Q: The target is a SURP motif domain-containing protein from Bilateria: MPSIDVIQTPIEDGKLTTEEVPTTKPSIGIIYPPPEVRNIVDKTASFVARNGPEFENRIRQNEVNNPKFNFLQPTDAYHGYYQHKVEEFKQGRGTL

The starting nanobody, numbered sequentially along its chain, is: EVQLVESGGGLVQAGGSLRLSCVASGIISDLLWMAWYRQPPGNERDWVATIIGSLPAYADSVKGRFTVSRDNAKNTLYLQMNSLEPEDTATYYCWDVLRNIWGQGTLVTVSS

A model of the two together, with the target as the first chain:
Amino acid sequence: MPSIDVIQTPIEDGKLTTEEVPTTKPSIGIIYPPPEVRNIVDKTASFVARNGPEFENRIRQNEVNNPKFNFLQPTDAYHGYYQHKVEEFKQGRGTL
Amino acid sequence: EVQLVESGGGLVQAGGSLRLSCVASGIISDLLWMAWYRQPPGNERDWVATIIGSLPAYADSVKGRFTVSRDNAKNTLYLQMNSLEPEDTATYYCWDVLRNIWGQGTLVTVSS
Repeated sequence: MPSIDVIQTPIEDGKLTTEEVPTTKPSIGIIYPPPEVRNIVDKTASFVARNGPEFENRIRQNEVNNPKFNFLQPTDAYHGYYQHKVEEFKQGRGTL
Repeated sequence: EVQLVESGGGLVQAGGSLRLSCVASGIISDLLWMAWYRQPPGNERDWVATIIGSLPAYADSVKGRFTVSRDNAKNTLYLQMNSLEPEDTATYYCWDVLRNIWGQGTLVTVSS
């Protein structure tokens, strides 16, 4: 998926509002990883946002047997969080 | 403690080649995610190359000219720099991305 499109950034505070914010959306249903998992997830998301989806596919294939990269698989519990972070970094709103 | 030490910098003519080394010492289980950055005189650090496992990536400005590699037996990261240009003049740093540890840098000067 060679996406370089800007994607809407989700709301990160965990609190839903009745008012729609133009640049954010609620983080409902995203499983938040513990800090050690978050470190590699966030850095991978930042890197993929900069370098494109073809590089994401190459990491996924090259590290298929490395548990540290399990979040790249759609079936992993943290995949949704990872995808959310990629979108944030594409829009210039992510932090490491 | 883990330390990173770069070497191999120096003065080279445009069109020339250099190979930089980054040796990791201390308690090291792996060097899974390593990177090269450079800081041109008077400027911010710019990304040069990254290696994740065996997968390399490069900034557009160095693609086709620079090659990153790793020798795990020696705990050493390499940057082979070919077809050097004066704009490649910088202090080059290696970075252990997951541990957030930087080396002290090695100066590369490319003369025209």

A: All structures and binding outcomes here are computed predictions, and none comes from an assay.

Q: Do L32W, W33D, S54Y and L55W together loosen the binder's hold?

A: Yes, the predicted hold is far weaker, with no reliable placement. In the starting binder's CDR1, Leu32 meets target Phe69 and Trp33 covers target Ile40, Lys43, Thr44 and Phe47. In CDR2, Ser54 and Leu55 lie along the target's Arg58 to Glu63 stretch. Charge on a largely nonpolar patch or added bulk could be responsible.

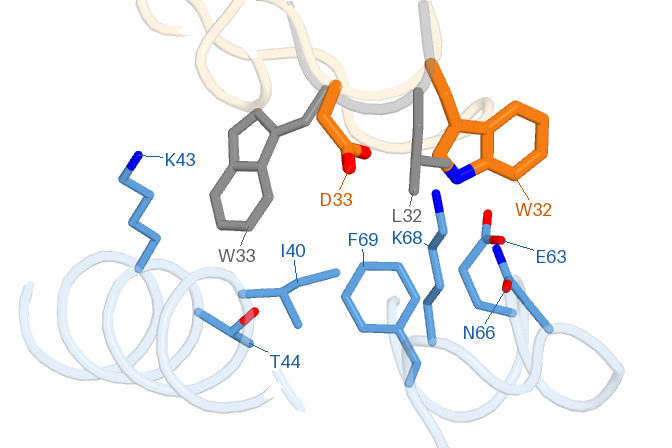
L32W and W33D are overlaid on the earlier pose near target Ile40, Lys43 and Phe69, with old side chains gray, new ones orange and target residues blue. In every panel, a dashed line is a polar contact in that particular model; some don't hold up in repeat predictions, and the text doesn't count them.

Q: How does L98Q affect recognition of the target?

A: Predicted recognition suffers badly. The binder's Leu98, in CDR3, rests against target Ile40 while its backbone hydrogen-bonds to target Asn39. With glutamine, no dependable pose emerges. It has the same backbone groups, so the likely loss is a nonpolar partner for Ile40.

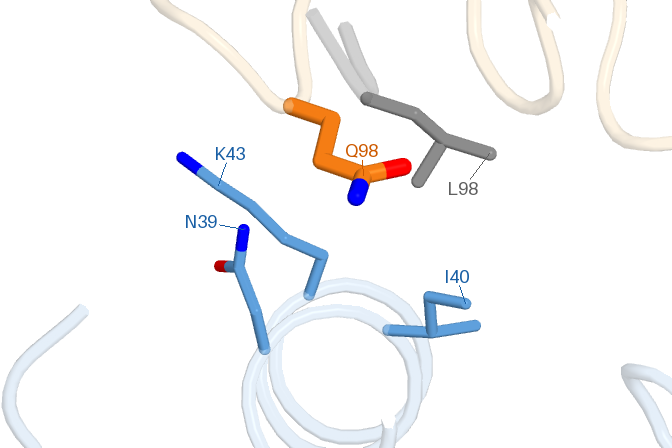
L98Q is shown with target Asn39, Ile40 and Lys43.

Q: Does the binder attach better after W33Y?

A: No, it is predicted to attach much less well. Tyrosine keeps the contacts with target Ile40, Lys43 and Thr44 and hydrogen-bonds to the target backbone, while binder Ile52 gains target Phe55 and Ile59. But position 33 no longer reaches target Phe47. A hydroxyl may be poor compensation for leaving that ring less covered.

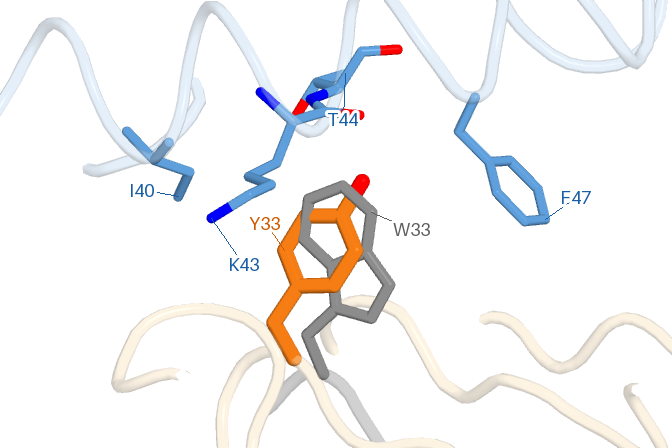
W33Y is shown with target Ile40, Lys43, Thr44 and Phe47.

Q: Are L32N, I52T, L55I and V97A likely to reinforce the interaction?

A: No, they are predicted to undermine it severely, leaving the pose uncertain. Binder Leu32 and Ile52 share target Phe69, Ile52 also meets target Phe47, and binder Val97 lies against target Lys43. Smaller or more polar side chains plausibly thin this hydrophobic layer, though no single substitution can be blamed.

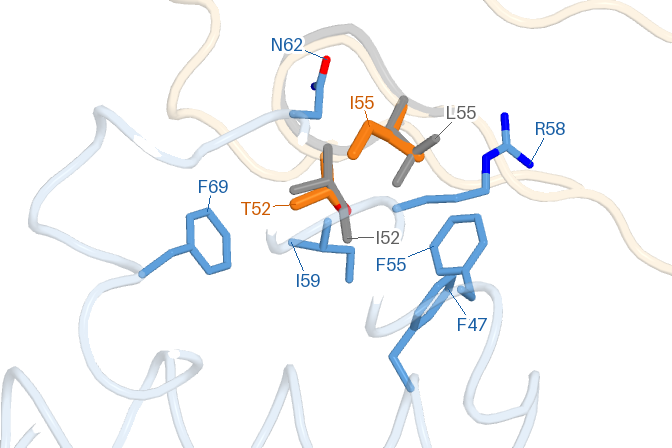
L55I and I52T are overlaid on the earlier pose near target Phe47, Arg58, Ile59 and Phe69.

Q: How does the P56T variant stack up against the running best?

A: It is ahead in predicted binding and becomes the running best. Proline and threonine alike only graze target Phe55, but the neighboring binder Leu55 trades target Ile59 for Phe47. Removing proline's backbone constraint may let CDR2 settle differently.

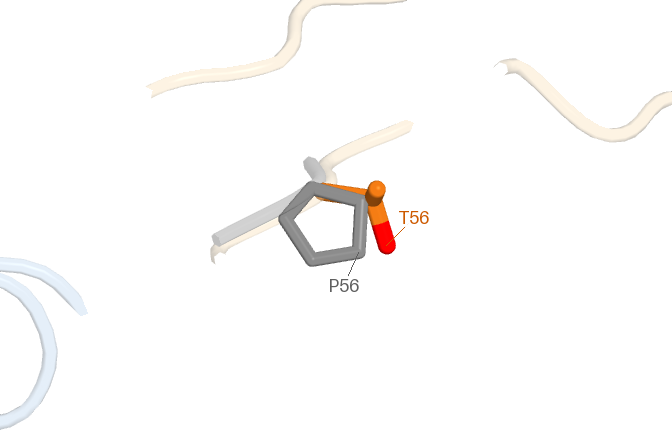
P56T is shown with no target residue close enough to draw.

Q: Do L32V, T50S, G53L and N100F reduce the hold?

A: Yes, the modelled hold drops sharply, and the binder cannot be placed reliably. Shortening binder Leu32 and Thr50 could withdraw packing from target Phe69 and Phe47. Enlarging binder Gly53 and Asn100, which skim target Glu63 and Lys43 respectively, could cause crowding.

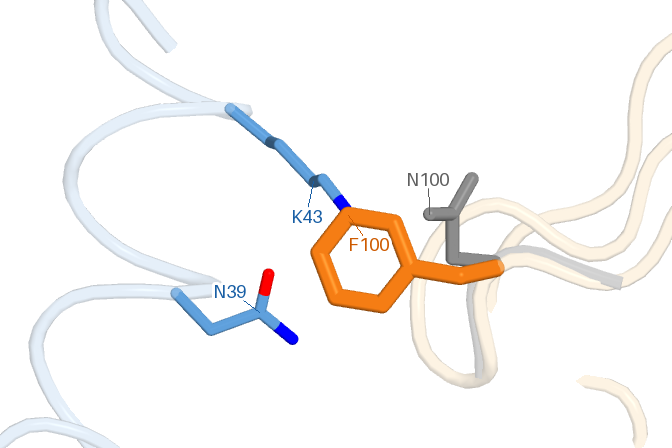
N100F is overlaid on the earlier pose near target Asn39 and Lys43.

Q: What do L32A, S54R, V97T and N100Y do to recognition?

A: Recognition is predicted to suffer greatly, with no trustworthy pose. Binder Ser54 hydrogen-bonds to target Asn62 in the running best, a job the long arginine may fit poorly. Alanine and threonine also offer less nonpolar surface to target Phe69 and Lys43. These possible causes cannot be separated.

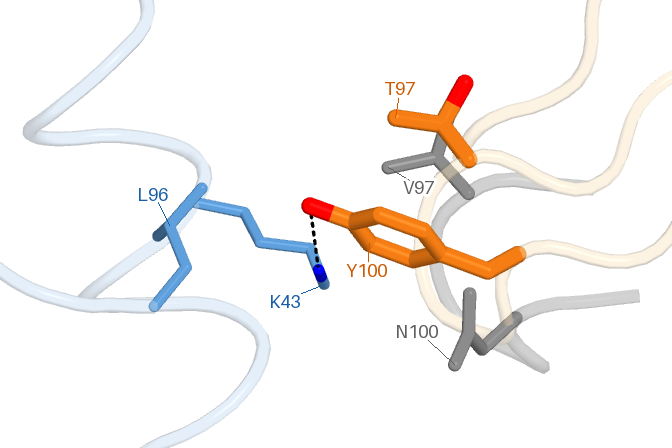
N100Y and V97T are shown with target Lys43 and Leu96.

Q: After V97I, does the binder attach better than before?

A: No, predicted attachment is weaker. Isoleucine still touches target Lys43, but valine's backbone hydrogen bond to it disappears and the pose moves. Binder Asp30 gains a salt bridge to target Lys68, while binder Ile52 and Leu55 both lose target Phe47. That lost packing may outweigh the new charge pair.

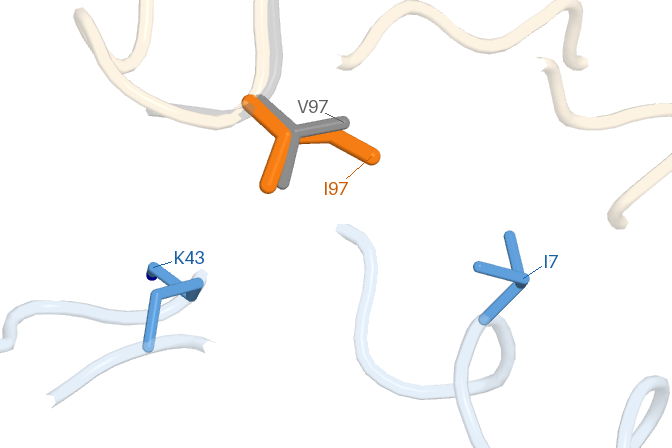
V97I is shown near target Ile7 and Lys43, with the old binder overlaid on the new pose.

Q: Is L55V likely to reinforce the interaction?

A: Yes, the prediction is a stronger interaction, so Val55 joins Thr56 in the running best. The binder's leucine touches target Phe47, Phe55 and Arg58, whereas valine sits against target Arg58, Ile59 and Asn62. A compact, branched side chain seems to fit this helix well.

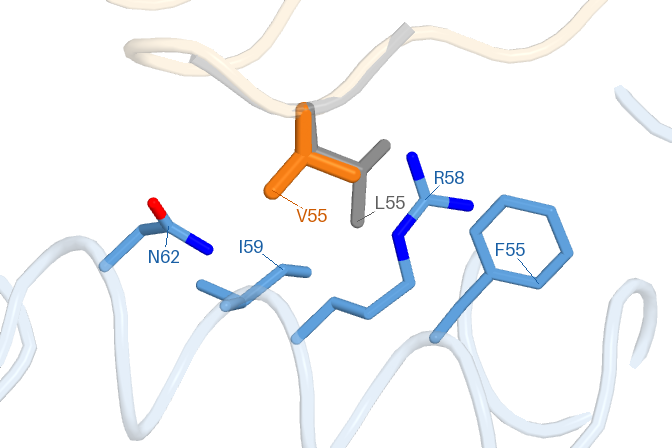
L55V is shown near target Phe55, Arg58, Ile59 and Asn62, with the old binder overlaid on the new pose.

Q: How does the W33I variant compare with the running best?

A: It is roughly level in predicted binding and is not adopted. Of tryptophan's partners, isoleucine retains only target Phe47. The binder's hydrogen bonds to target Lys43 and Asn62 go, but binder Ile52 picks up target Thr44 and Phe55. A large ring thus seems dispensable, perhaps because isoleucine, unlike tyrosine, keeps Phe47 covered.

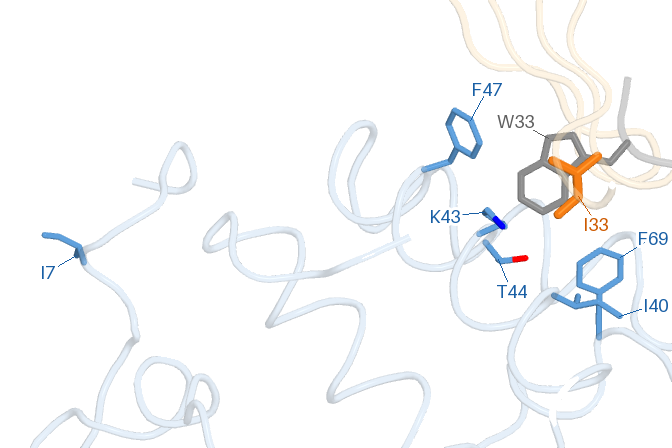
W33I is shown with target Ile40, Lys43, Thr44 and Phe47.

Q: Does A57L weaken the hold?

A: Yes, the computed hold is reduced. At this CDR2 position, leucine meets target Phe47 and Phe55 just as alanine does. However, binder Thr50 loses Phe47, and binder Val97 loses its backbone bond to target Lys43. With these neighbors, the extra bulk may nudge other residues off the target.

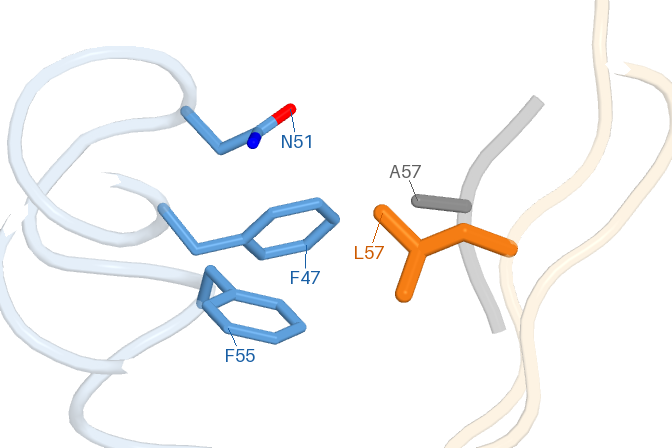
A57L is shown with target Phe47, Asn51 and Phe55.

Q: What is the effect of L32A, G53F, T56I and L98F on recognition?

A: Predicted recognition is far poorer, and the pose shifts. The binder's Phe53 reaches target Glu63 and Phe69, but its Ala32 has no stable contact, and its Ile56 stays peripheral. Binder Phe98 keeps target Ile40 but loses the backbone bond to target Asn39. The new aromatic contact apparently cannot offset the combined disruption.

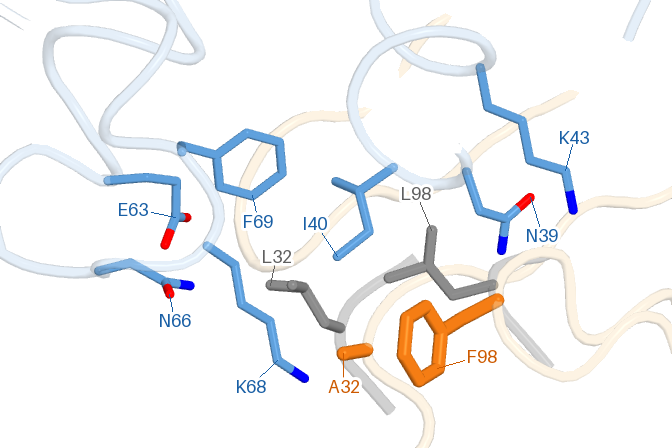
L98F and L32A are shown with target Asn39, Ile40 and Phe69.

Q: With W33I, A57L, V97H and R99N, does the binder attach better?

A: Yes, it is predicted to attach better, and all four enter the running best. Binder His97 keeps the backbone bond to target Lys43 and lies against target Phe47, which binder Ile33 now only brushes. Binder Leu57 retains target Phe55, and position 99 makes no lasting contact before or after. Binder Asp30 pairs with target Lys68, while binder Leu32 and Ile52 gain target Ile40 and Phe55 respectively.

Neither W33I nor A57L helps alone, so the substitutions may cooperate, perhaps with histidine taking over tryptophan's cover of Phe47. No variant isolates that effect.

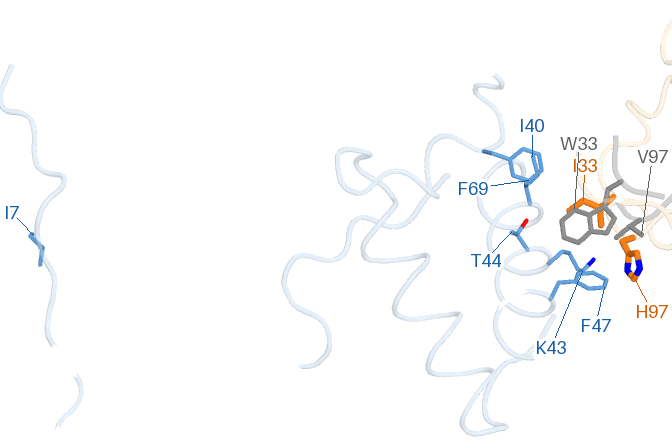
W33I and V97H are shown with target Ile40, Lys43, Thr44 and Phe47.

Q: Is the interaction likely to be reinforced by L32V, S54F, T56D and L98T?

A: No, it is expected to be heavily undermined, and no credible pose results. Binder Ser54 now hydrogen-bonds to target Glu63, which a phenylalanine side chain cannot do, and binder Thr56 makes a backbone bond to target Arg58. Binder Leu32 and Leu98 both meet target Ile40, so shortening them may leave it exposed.

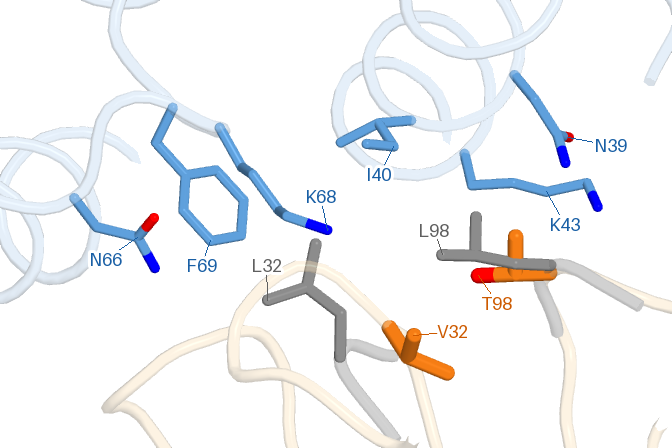
L98T and L32V are overlaid on the earlier pose near target Asn39, Ile40, Lys68 and Phe69.

Q: How does the G53H variant stack up against the running best?

A: It is far behind in predicted binding, with no settled placement. Binder Gly53 makes only glancing contact with target Glu63 and Phe69, so contacts alone do not explain this. The loop may need glycine's flexibility or small size, consistent with the poor variants carrying leucine or phenylalanine here.

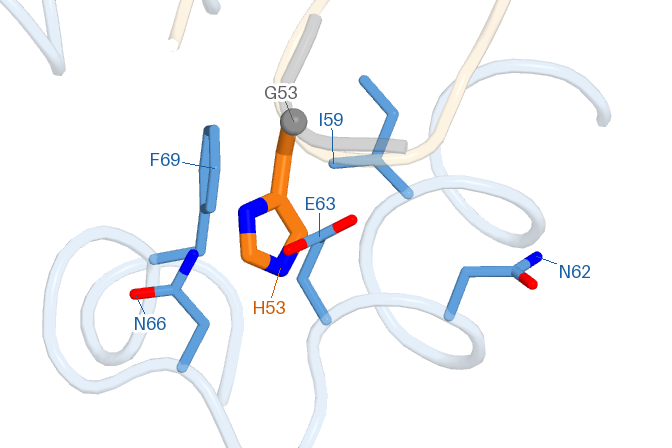
G53H is overlaid on the earlier pose near target Asn62, Glu63 and Phe69.

Q: Do L32R, I33L, T50D and I52R reduce the hold?

A: Yes, the predicted hold falls steeply, without a convincing pose. Binder Ile52 sits among target Phe47, Phe55, Ile59 and Phe69, with binder Thr50 and Leu32 covering parts of the same surface. Burying charges there is probably costly, though the substitutions are not tested separately.

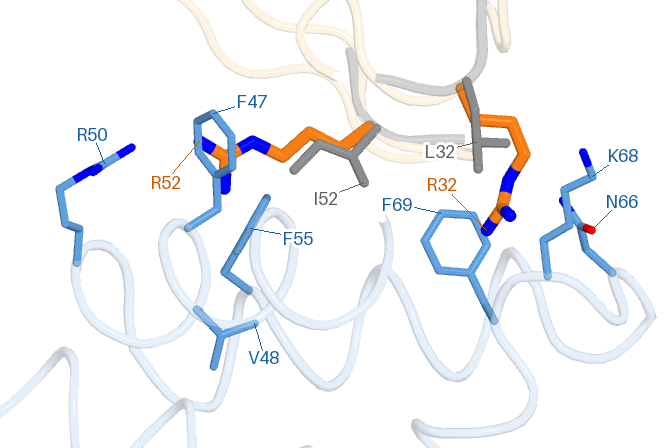
I52R and L32R are overlaid on the earlier pose near target Phe47, Phe55, Lys68 and Phe69.

Q: Which design is best overall, and what does this target want from a binder?

A: The best carries W33I, L55V, P56T, A57L, V97H and R99N. It has a confidently modelled interface and is predicted to bind far better than the start: EVQLVESGGGLVQAGGSLRLSCVASGIISDLLIMAWYRQPPGNERDWVATIIGSVTLYADSVKGRFTVSRDNAKNTLYLQMNSLEPEDTATYYCWDHLNNIWGQGTLVTVSS

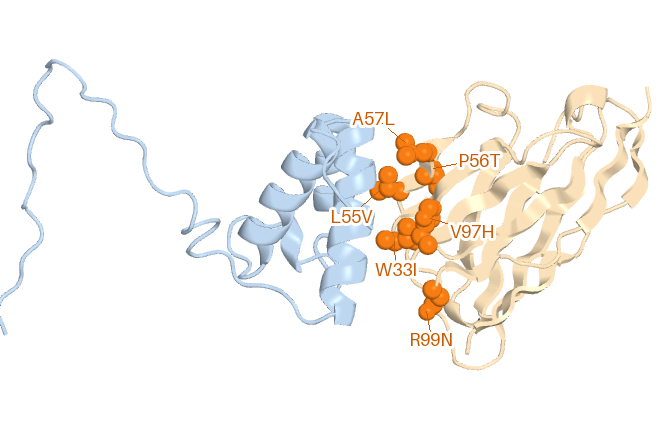
The final complex shows the target in pale blue and the binder in pale orange, with side chains that differ from the start as orange spheres.

The predictions favor nonpolar cover for the target's Ile40, Phe47, Phe55, Ile59 and Phe69. On the binder, that means leucine at 32 and 98, isoleucine at 52 and a compact valine at 55. Target Phe47 is also covered by binder Thr50 and His97, the latter in combination with Ile33 and Leu57.

Around this core, the favored binder has Asp30 pairing with target Lys68, Ser54 hydrogen-bonding to target Glu63, and backbone bonds from positions 56, 97 and 98 to target Arg58, Lys43 and Asn39 respectively. Glycine is preferred at 53, and threonine over proline at 56.

The predictions disfavor a polar residue at 98, tyrosine at 33, isoleucine at 97 and added bulk at 53. Charges on the hydrophobic patch and a shorter side chain at 32 also look unfavorable, although that evidence comes only from combined substitutions.